Mutations in a nanobody against an archaeal fumarate hydratase

The target was a fumarate hydratase, or possibly one domain of it, from an unclassified Candidatus Bathyarchaeota archaeon. The site lay along its helical C-terminal end and the neighbouring strands.

Target sequence: MEFELKTPVKEVSKLKAGDVVYLTGLVATMRDRATRKLIELAKGGLKPPMDLAGIPVFHCGPVVRRIESTWVVEAMGPTTSARMEPLLEDFLKFSGVKLIIGKGGFSGASTRLFKTHEVVYCALPGGVSAILSKAVKRVCSVYWLELGLPEAVWILEVDRLGPMVVAIDCHGVNIYSEVRREALRKLRGCR

Starting nanobody (VHH) sequence: QVQLQESGGGLVQPGGSLRLSCAASGSDPDIKSDGWYRQPPGKQREWVATITESNLKFYADSVKGRFAISRDNAKNTVYLQMNDLKPEDTAVYYCNAGVGNPGSWGQGTQVTVSS

Backbone model:
């Protein structure tokens, strides 16, 4: 089924694994260093400078260029989400995020976190970075530039960012795990 | 029941390319995903790639970046584009489609990568 979602995204329980999503509104980019810094601040009792509640987080280090007083996104493709898996539980606790975008997904062990926190994971295909950047209407703000351009948190306004596939829903389905399990079952039948 | 026919195998030099096809006939309303598997000489069959009904694509580590799975629903055909072939890719390649265990297997197509 296809869904067009406007940010902030507050509830994702109607989304099921296999559904297609397009996003319009604000999206935040985050990678390793930004995710870790957000968690460190929250554990220290401090508020981060941005409010991510209901803002989809894109695991991405965009290629950006400064033009006079503005920023332009030149390329934007997903990075591998599994790199953030050790941080996932704390990130979900502190951020209020309901939708994560990336590639490669998470292990079956993390599926319960998506159910517990009522969060979905959406996959973008690799190799579409030029097409994805065309969905960016403007750069609204940036935080933590001291982490480096790809590691900074970029707040982007997007128009129909997608298509993306719900690969982990909040009902206990993780397509990454199901594909692996099905392949192993088929091979056992070959003995 | 679905019947599967693989084609496109052959002899190729290292670094070469082949495109495998898996044509499906018959009906199975519950087909959820299609996959490619291979059986190297003297070894057990192993998983290569899967494409889901929602077009998510998955690859074994040994072929990631070199192989590409795709599907043409109008032709009921699944493809495996194999690039930068290596001697260790030598195997009989099988497609599998359908839901459940073990699913439907094709007859296989031989791929030989040799100098």
């Amino acid at each position: 089924m296809e869904f067009e979602l406007k940010t902030p995204v507050k509830e994702v329980s109607k989304l099921k694994a296999g559904d297609v999503v397009y996003l319009t509104g604000l999206v935040a980019t985050m990678r390793d260093r930004a995710t870790r810094k957000l968690i460190e601040l929250a554990k220290g009792g401090l508020k981060p400078p941005m409010d991510l509640a209901g803002i989809p987080v894109f695991h991405c280090g965009p290629v950006v260029r400064r033009i006079e007083s503005t920023w332009v996104v030149e390329a934007m493709g997903p990075t591998t989400s599994a790199r953030m898996e050790p941080l996932l539980e704390d990130f979900l606790k502190f951020s209020g995020v309901k939708l994560i975008i990336g590639k490669g997904g998470f292990s079956g062990a993390s599926t319960r976190l998506f159910k517990t926190h009522e969060v979905v994971y959406c996959a973008l295909p690799g190799g579409v970075s030029a097409i994805l950047s065309k969905a960016v209407k403007r750069v609204c703000s940036v935080y933590w530039l001291e982490l480096g351009l790809p590691e900074a948190v970029w707040i982007l306004e997007v128009d129909r960012l997608g298509p993306m596939v719900v690969a982990i829903d909040c009902h206990g389905v993780n397509i990454y795990s199901e594909v692996r399990r099905e392949a192993l079952r088929k091979l056992r039948g070959c003995r | 029941q679905v019947q599967l026919q693989e084609s496109g195998g052959g002899l190729v030099q290292p670094g070469g390319s082949l495109r495998l096809s898996c044509a499906a006939s018959g009906s199975d309303p519950d087909i959820k995903s299609d996959g490619w598997y291979r059986q190297p000489p003297g070894k057990q069959r192993e998983w290569v790639a899967t494409i889901t009904e929602s077009n998510l694509k998955f690859y074994a580590d040994s072929v990631k970046g070199r192989f590409a799975i795709s599907r043409d629903n109008a032709k009921n055909t699944v493809y495996l584009q194999m690039n930068d072939l290596k001697p260790e890719d030598t195997a009989v390649y099988y497609c599998n489609a359908g839901v459940g265990n073990p699913g439907s297997w094709g007859q296989g197509t031989q791929v030989t990568v040799s100098s």

Residues were numbered sequentially along each chain, without an antibody scheme. At the start, the binder's CDR2 residues T50, L56 and F58 covered a hydrophobic patch formed by target V165, I175, Y176 and V179. Framework residues Y37, R45, W47 and W105 lay further along, over target A183, K186, L187 and C190.

All structures and outcomes here were computed, so they are plausible predictions that no experiment has checked. Each candidate was made from the best design so far, called the reference, and compared with it.

1. T52→L, L56→Y and G100→N together ranked far lower than the starting design. L56 had rested against target V165 and I175, T52 had grazed target I175 and V179, and G100 in CDR3 had no stable partner. The candidate could not be placed reliably on the target. Two larger side chains may have crowded the patch, but no single mutation could be blamed.

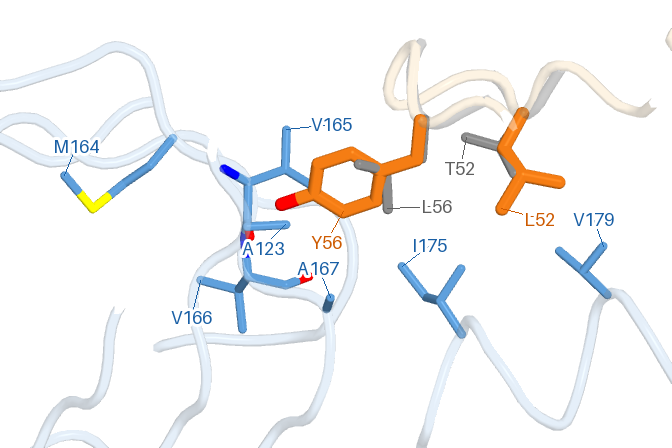
L56→Y and T52→L laid onto the reference pose near target V165, I175 and V179, with old side chains gray, new ones orange and target residues blue. Each close-up shows one of several predicted models, with close polar atoms joined by dashes; the text follows the consensus of the predictions, so the two can differ.

2. L56→I alone was predicted to bind worse. Isoleucine met the same target residues as leucine, V165 and I175, so the contacts did not explain the drop. It branches closer to the backbone, which may have fitted less comfortably in this particular design.

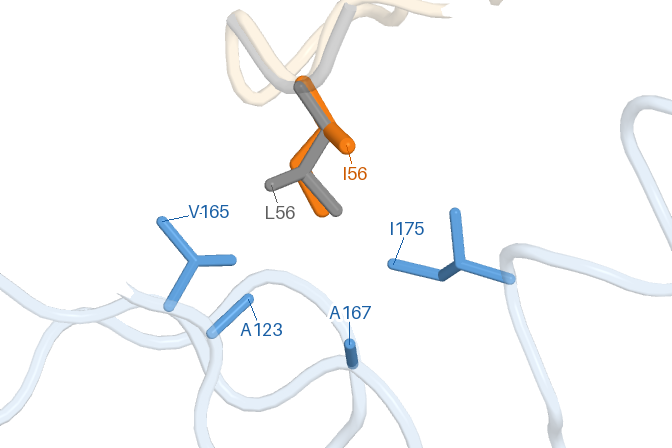
L56→I beside target A123, V165, A167 and I175.

3. With L56→N and N101→G, the candidate ranked far lower. A polar amide replaced the leucine on target V165 and I175, and CDR3 lost the side chain that had leaned on target R185. Either change could have contributed, and no dependable pose emerged.

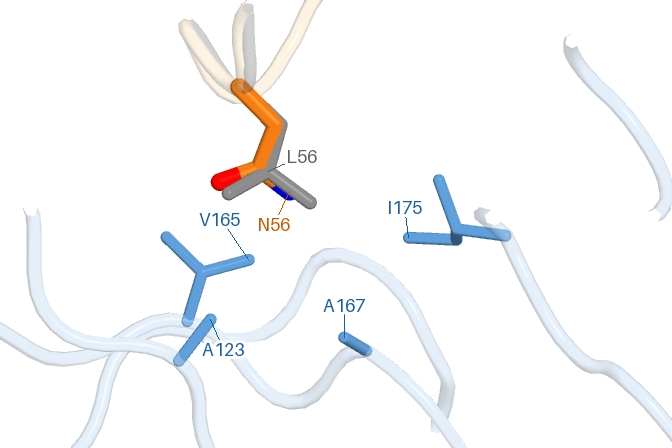
L56→N laid onto the reference pose near target V165, A167 and I175.

4. G103→Q in CDR3 was predicted to bind far worse. The glycine had made no lasting target contact, yet the binder's placement became uncertain without it. Glycine allows backbone angles that other residues disfavor, so the loop's shape may have depended on it.

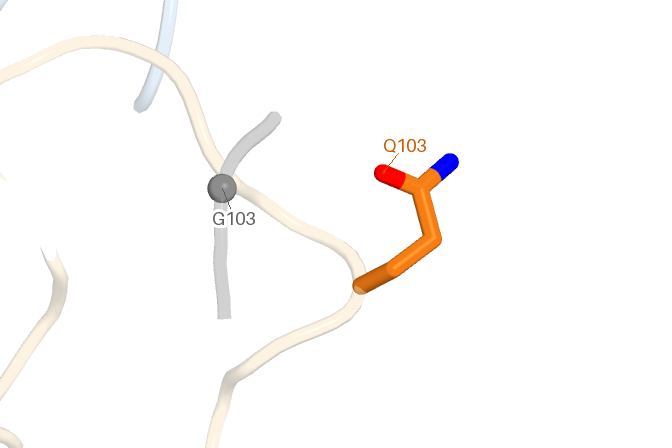
G103→Q laid onto the reference pose, with no target residue near enough to draw.

5. The CDR3 pair G100→K and P102→R ranked higher and became the reference. P102 had brushed target K186 and G189, whereas neither new side chain held a steady contact. Direct contacts therefore did not account for the gain, which might have come from altered loop shape or charge.

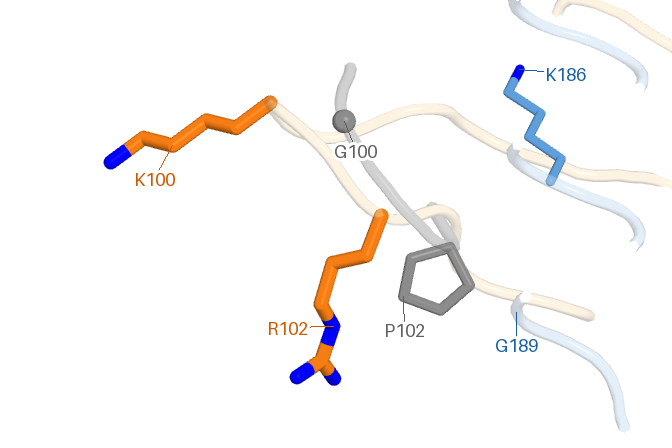
G100→K and P102→R, shown with target K186 and G189.

6. Combining P29→S, L56→D and G98→S gave a far lower rank. P29 in CDR1 had no regular partner, and G98 had only skimmed target K186. The candidate had no reliable pose. Burying a charged aspartate against target V165 and I175 would be costly, making it a plausible but unisolated cause.

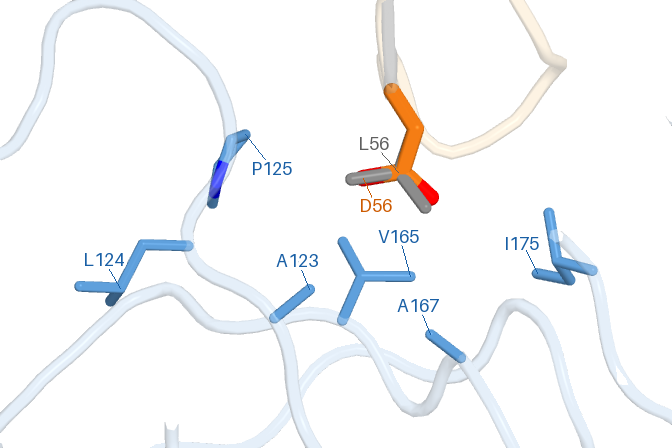
L56→D laid onto the reference pose near target V165, A167 and I175.

7. D34→Q, L56→V and N96→T were together predicted to bind far worse. In the reference, target K186 had formed a salt bridge with binder D34 and a hydrogen bond with binder N96. The mutations removed that negative charge, changed the hydrogen-bonding partner and shortened the side chain on target V165 and I175. Any of these might explain why the pose became doubtful.

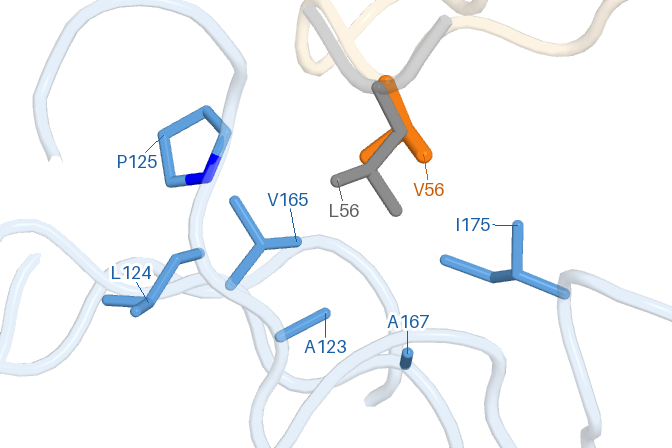
L56→V laid onto the reference pose beside target V165, A167 and I175.

8. On its own, L56→W ranked far lower. Leucine's fit against target V165 and I175 gave way to a complex that could not be modelled with confidence. Hydrophobic character alone was apparently insufficient here, and the indole ring was probably too bulky.

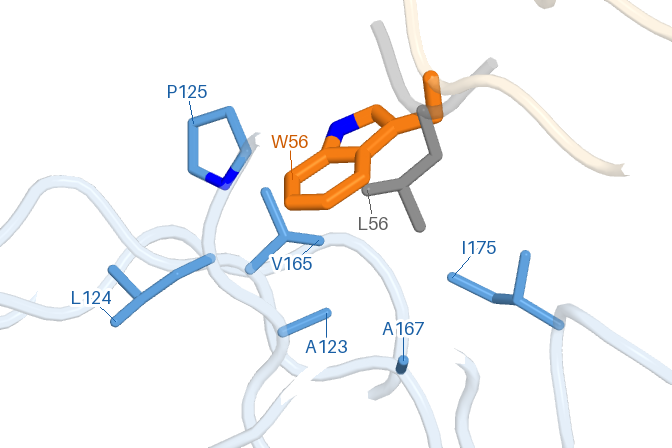
L56→W with target A123, P125, V165, A167 and I175.

9. F58→M was predicted to bind better and was carried forward. Phenylalanine had lain against target I175, Y176 and V179; methionine kept Y176 and V179, gave up I175 and reached R180. Its flexible, nonpolar chain may have followed the helix surface more closely than a rigid ring could.

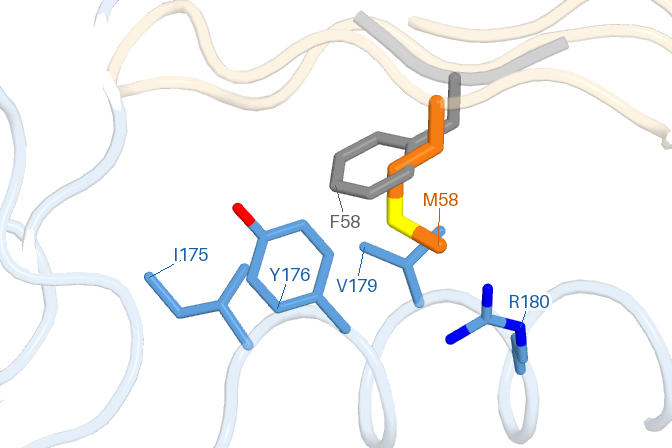
F58→M against target I175, Y176, V179 and R180.

10. T50→I ranked far below the new reference. Both side chains touched target V179, but binder S54 lost its contact with target G18. The larger isoleucine may have displaced CDR2, or the threonine hydroxyl may have helped support its shape.

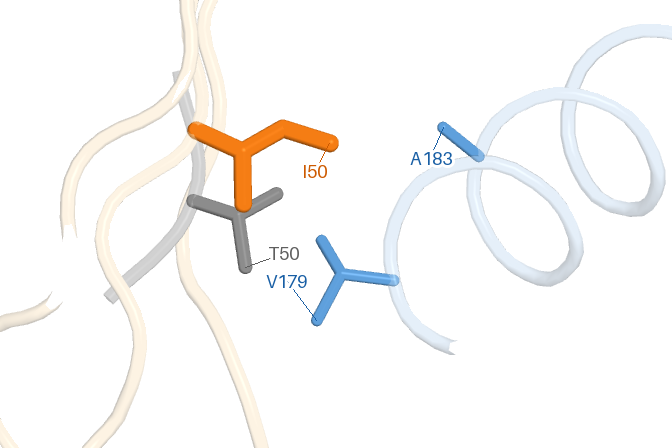
T50→I near target V179 and A183.

11. S54→N left the rank about unchanged and was not kept. Serine had touched target G18, while asparagine touched target V165 instead. The even trade suggested that the G18 contact was not essential.

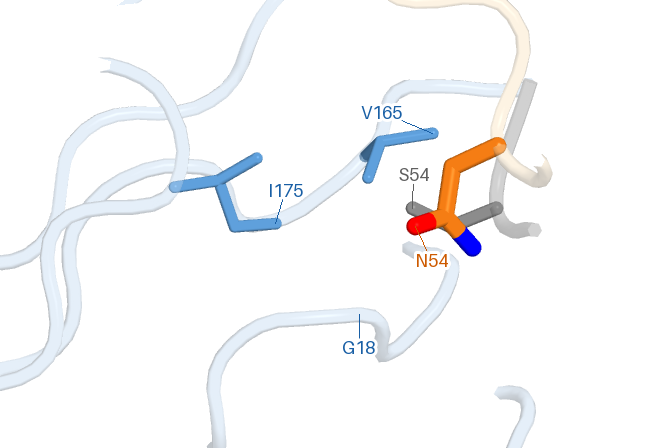
S54→N with target G18, V165 and I175.

12. The candidate carrying E53→R, L56→I and G98→N ranked higher and became the reference. L56 had by now been sitting on target A167 and I175, and I56 added target V165 and Y176. N98 lightly touched target E182, R185 and K186, where glycine had only grazed K186. Binder position 53 had no steady partner before or after, and S54 loosened from target G18. The broader hydrophobic contact may have helped, but L56→I had ranked lower in candidate 2, so any benefit probably depended on other mutations, and none of the three could be credited alone.

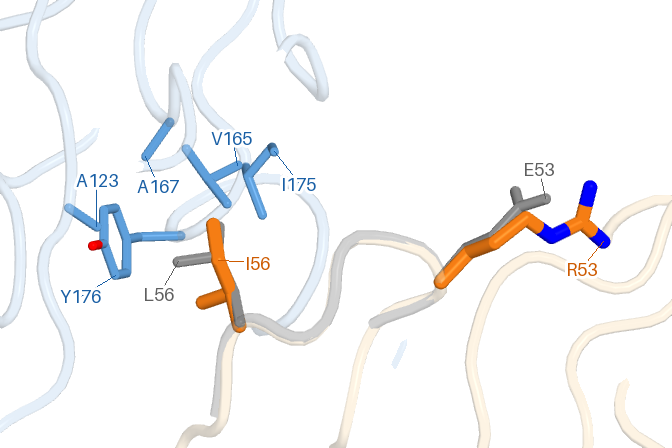
L56→I and E53→R, shown with target V165, A167, I175 and Y176.

13. I56→P with N98→H was predicted to bind far worse. No trustworthy pose remained. Proline constrains the backbone and could hardly have matched isoleucine's reach across the hydrophobic patch, while histidine put a ring where asparagine had skimmed target E182, R185 and K186. Their effects could not be separated.

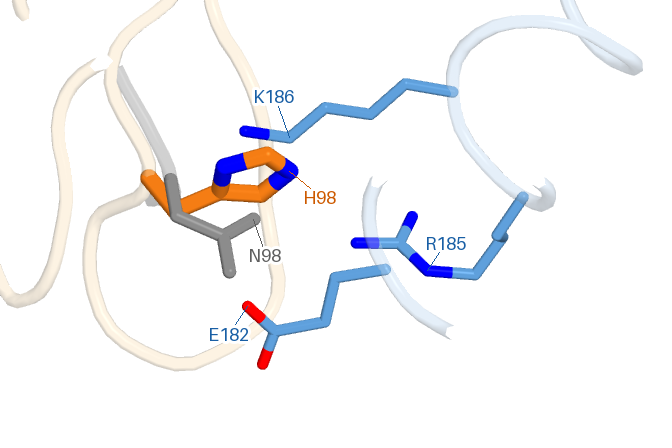
N98→H laid onto the reference pose near target E182, R185 and K186.

14. S54→D, I56→N and G103→E sent the rank far lower. The binder's position on the target was again unresolved. The candidate exchanged isoleucine's hydrophobic contacts for a polar group, much as candidate 3 had with leucine, and removed the glycine that proved sensitive in candidate 4. The effect of a new charge near target G18 and V165 remained unknown.

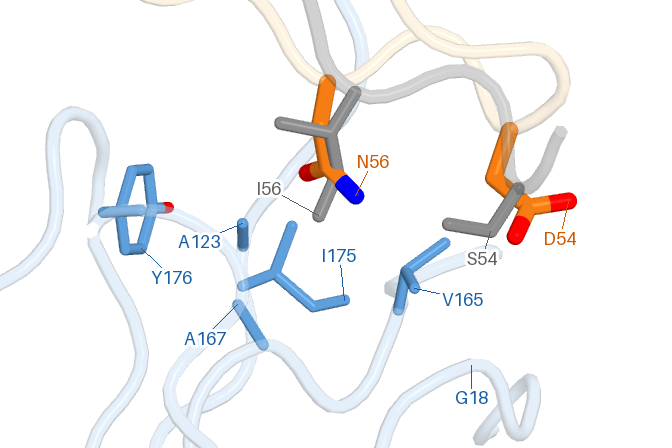
I56→N and S54→D with target G18, V165, I175 and Y176.

15. For M58→Y plus N96→E, predicted binding was far worse. M58 had fitted against target Y176, V179 and R180, and N96 had hydrogen-bonded to target K186. Glutamate can pair with lysine in principle, but there was no reliable pose to support such a bridge. The rigid phenol, the longer charged side chain or both may have fitted poorly.

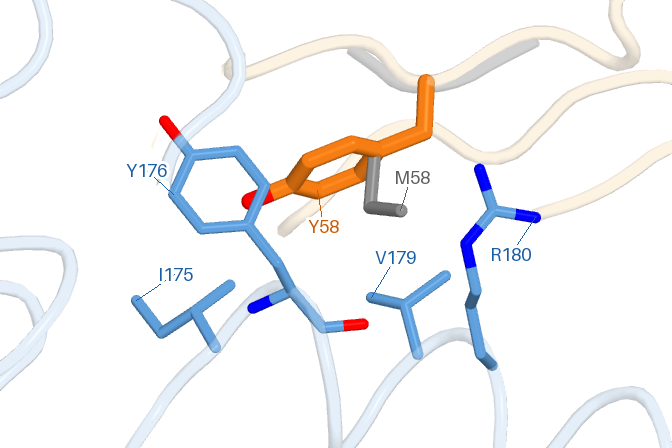
M58→Y laid onto the reference pose near target Y176, V179 and R180.

16. N96→S ranked about level with the reference, which was retained. Serine still touched target K186 but made no hydrogen bond to it, suggesting that this bond contributed little.

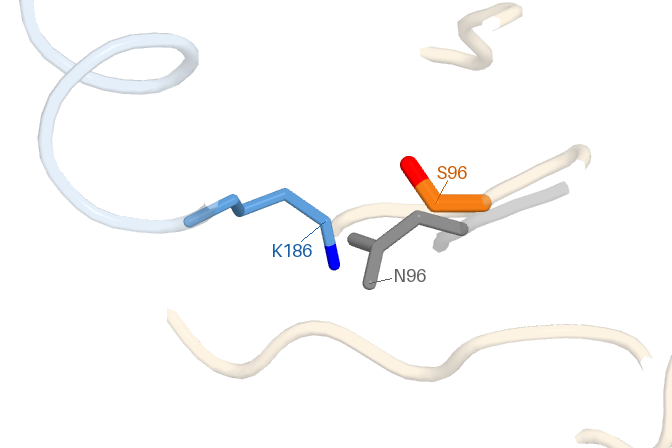
N96→S beside target K186.

The best design overall was candidate 12, which ranked far higher than the start and had a confidently predicted interface. It carried E53→R, L56→I, F58→M, G98→N, G100→K and P102→R.

Final sequence: QVQLQESGGGLVQPGGSLRLSCAASGSDPDIKSDGWYRQPPGKQREWVATITRSNIKMYADSVKGRFAISRDNAKNTVYLQMNDLKPEDTAVYYCNANVKNRGSWGQGTQVTVSS

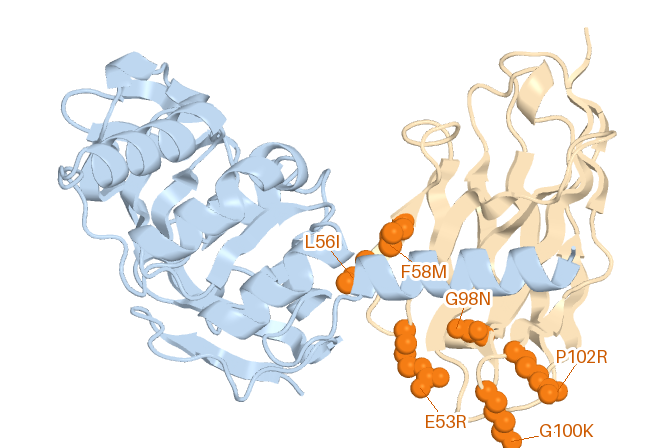
The final complex, with the target pale blue, the binder pale orange and side chains that differ from the start as orange spheres.

The predictions favored a binder that covered the target's hydrophobic patch with medium-sized nonpolar side chains from CDR2. That meant leucine or isoleucine at position 56, depending on the surrounding sequence, against target V165, A167 and I175, and methionine at 58 against target Y176, V179 and R180. The smaller threonine was preferred to isoleucine at 50. Framework Y37, R45, W47 and W105 covered target A183, K186, L187 and C190, although they were never varied. In CDR3, a small polar residue at 96, asparagine or serine, suited target K186, and N101 made a backbone hydrogen bond with target R185. Binder K100 and R102 were favored as a pair, without steady contacts of their own.

The clearest things to avoid, each tested alone, were tryptophan at binder position 56, isoleucine at 50 and glutamine in place of G103. Candidates with tyrosine, asparagine, aspartate, valine or proline at 56 were also strongly disfavored in the predictions, though always alongside other mutations.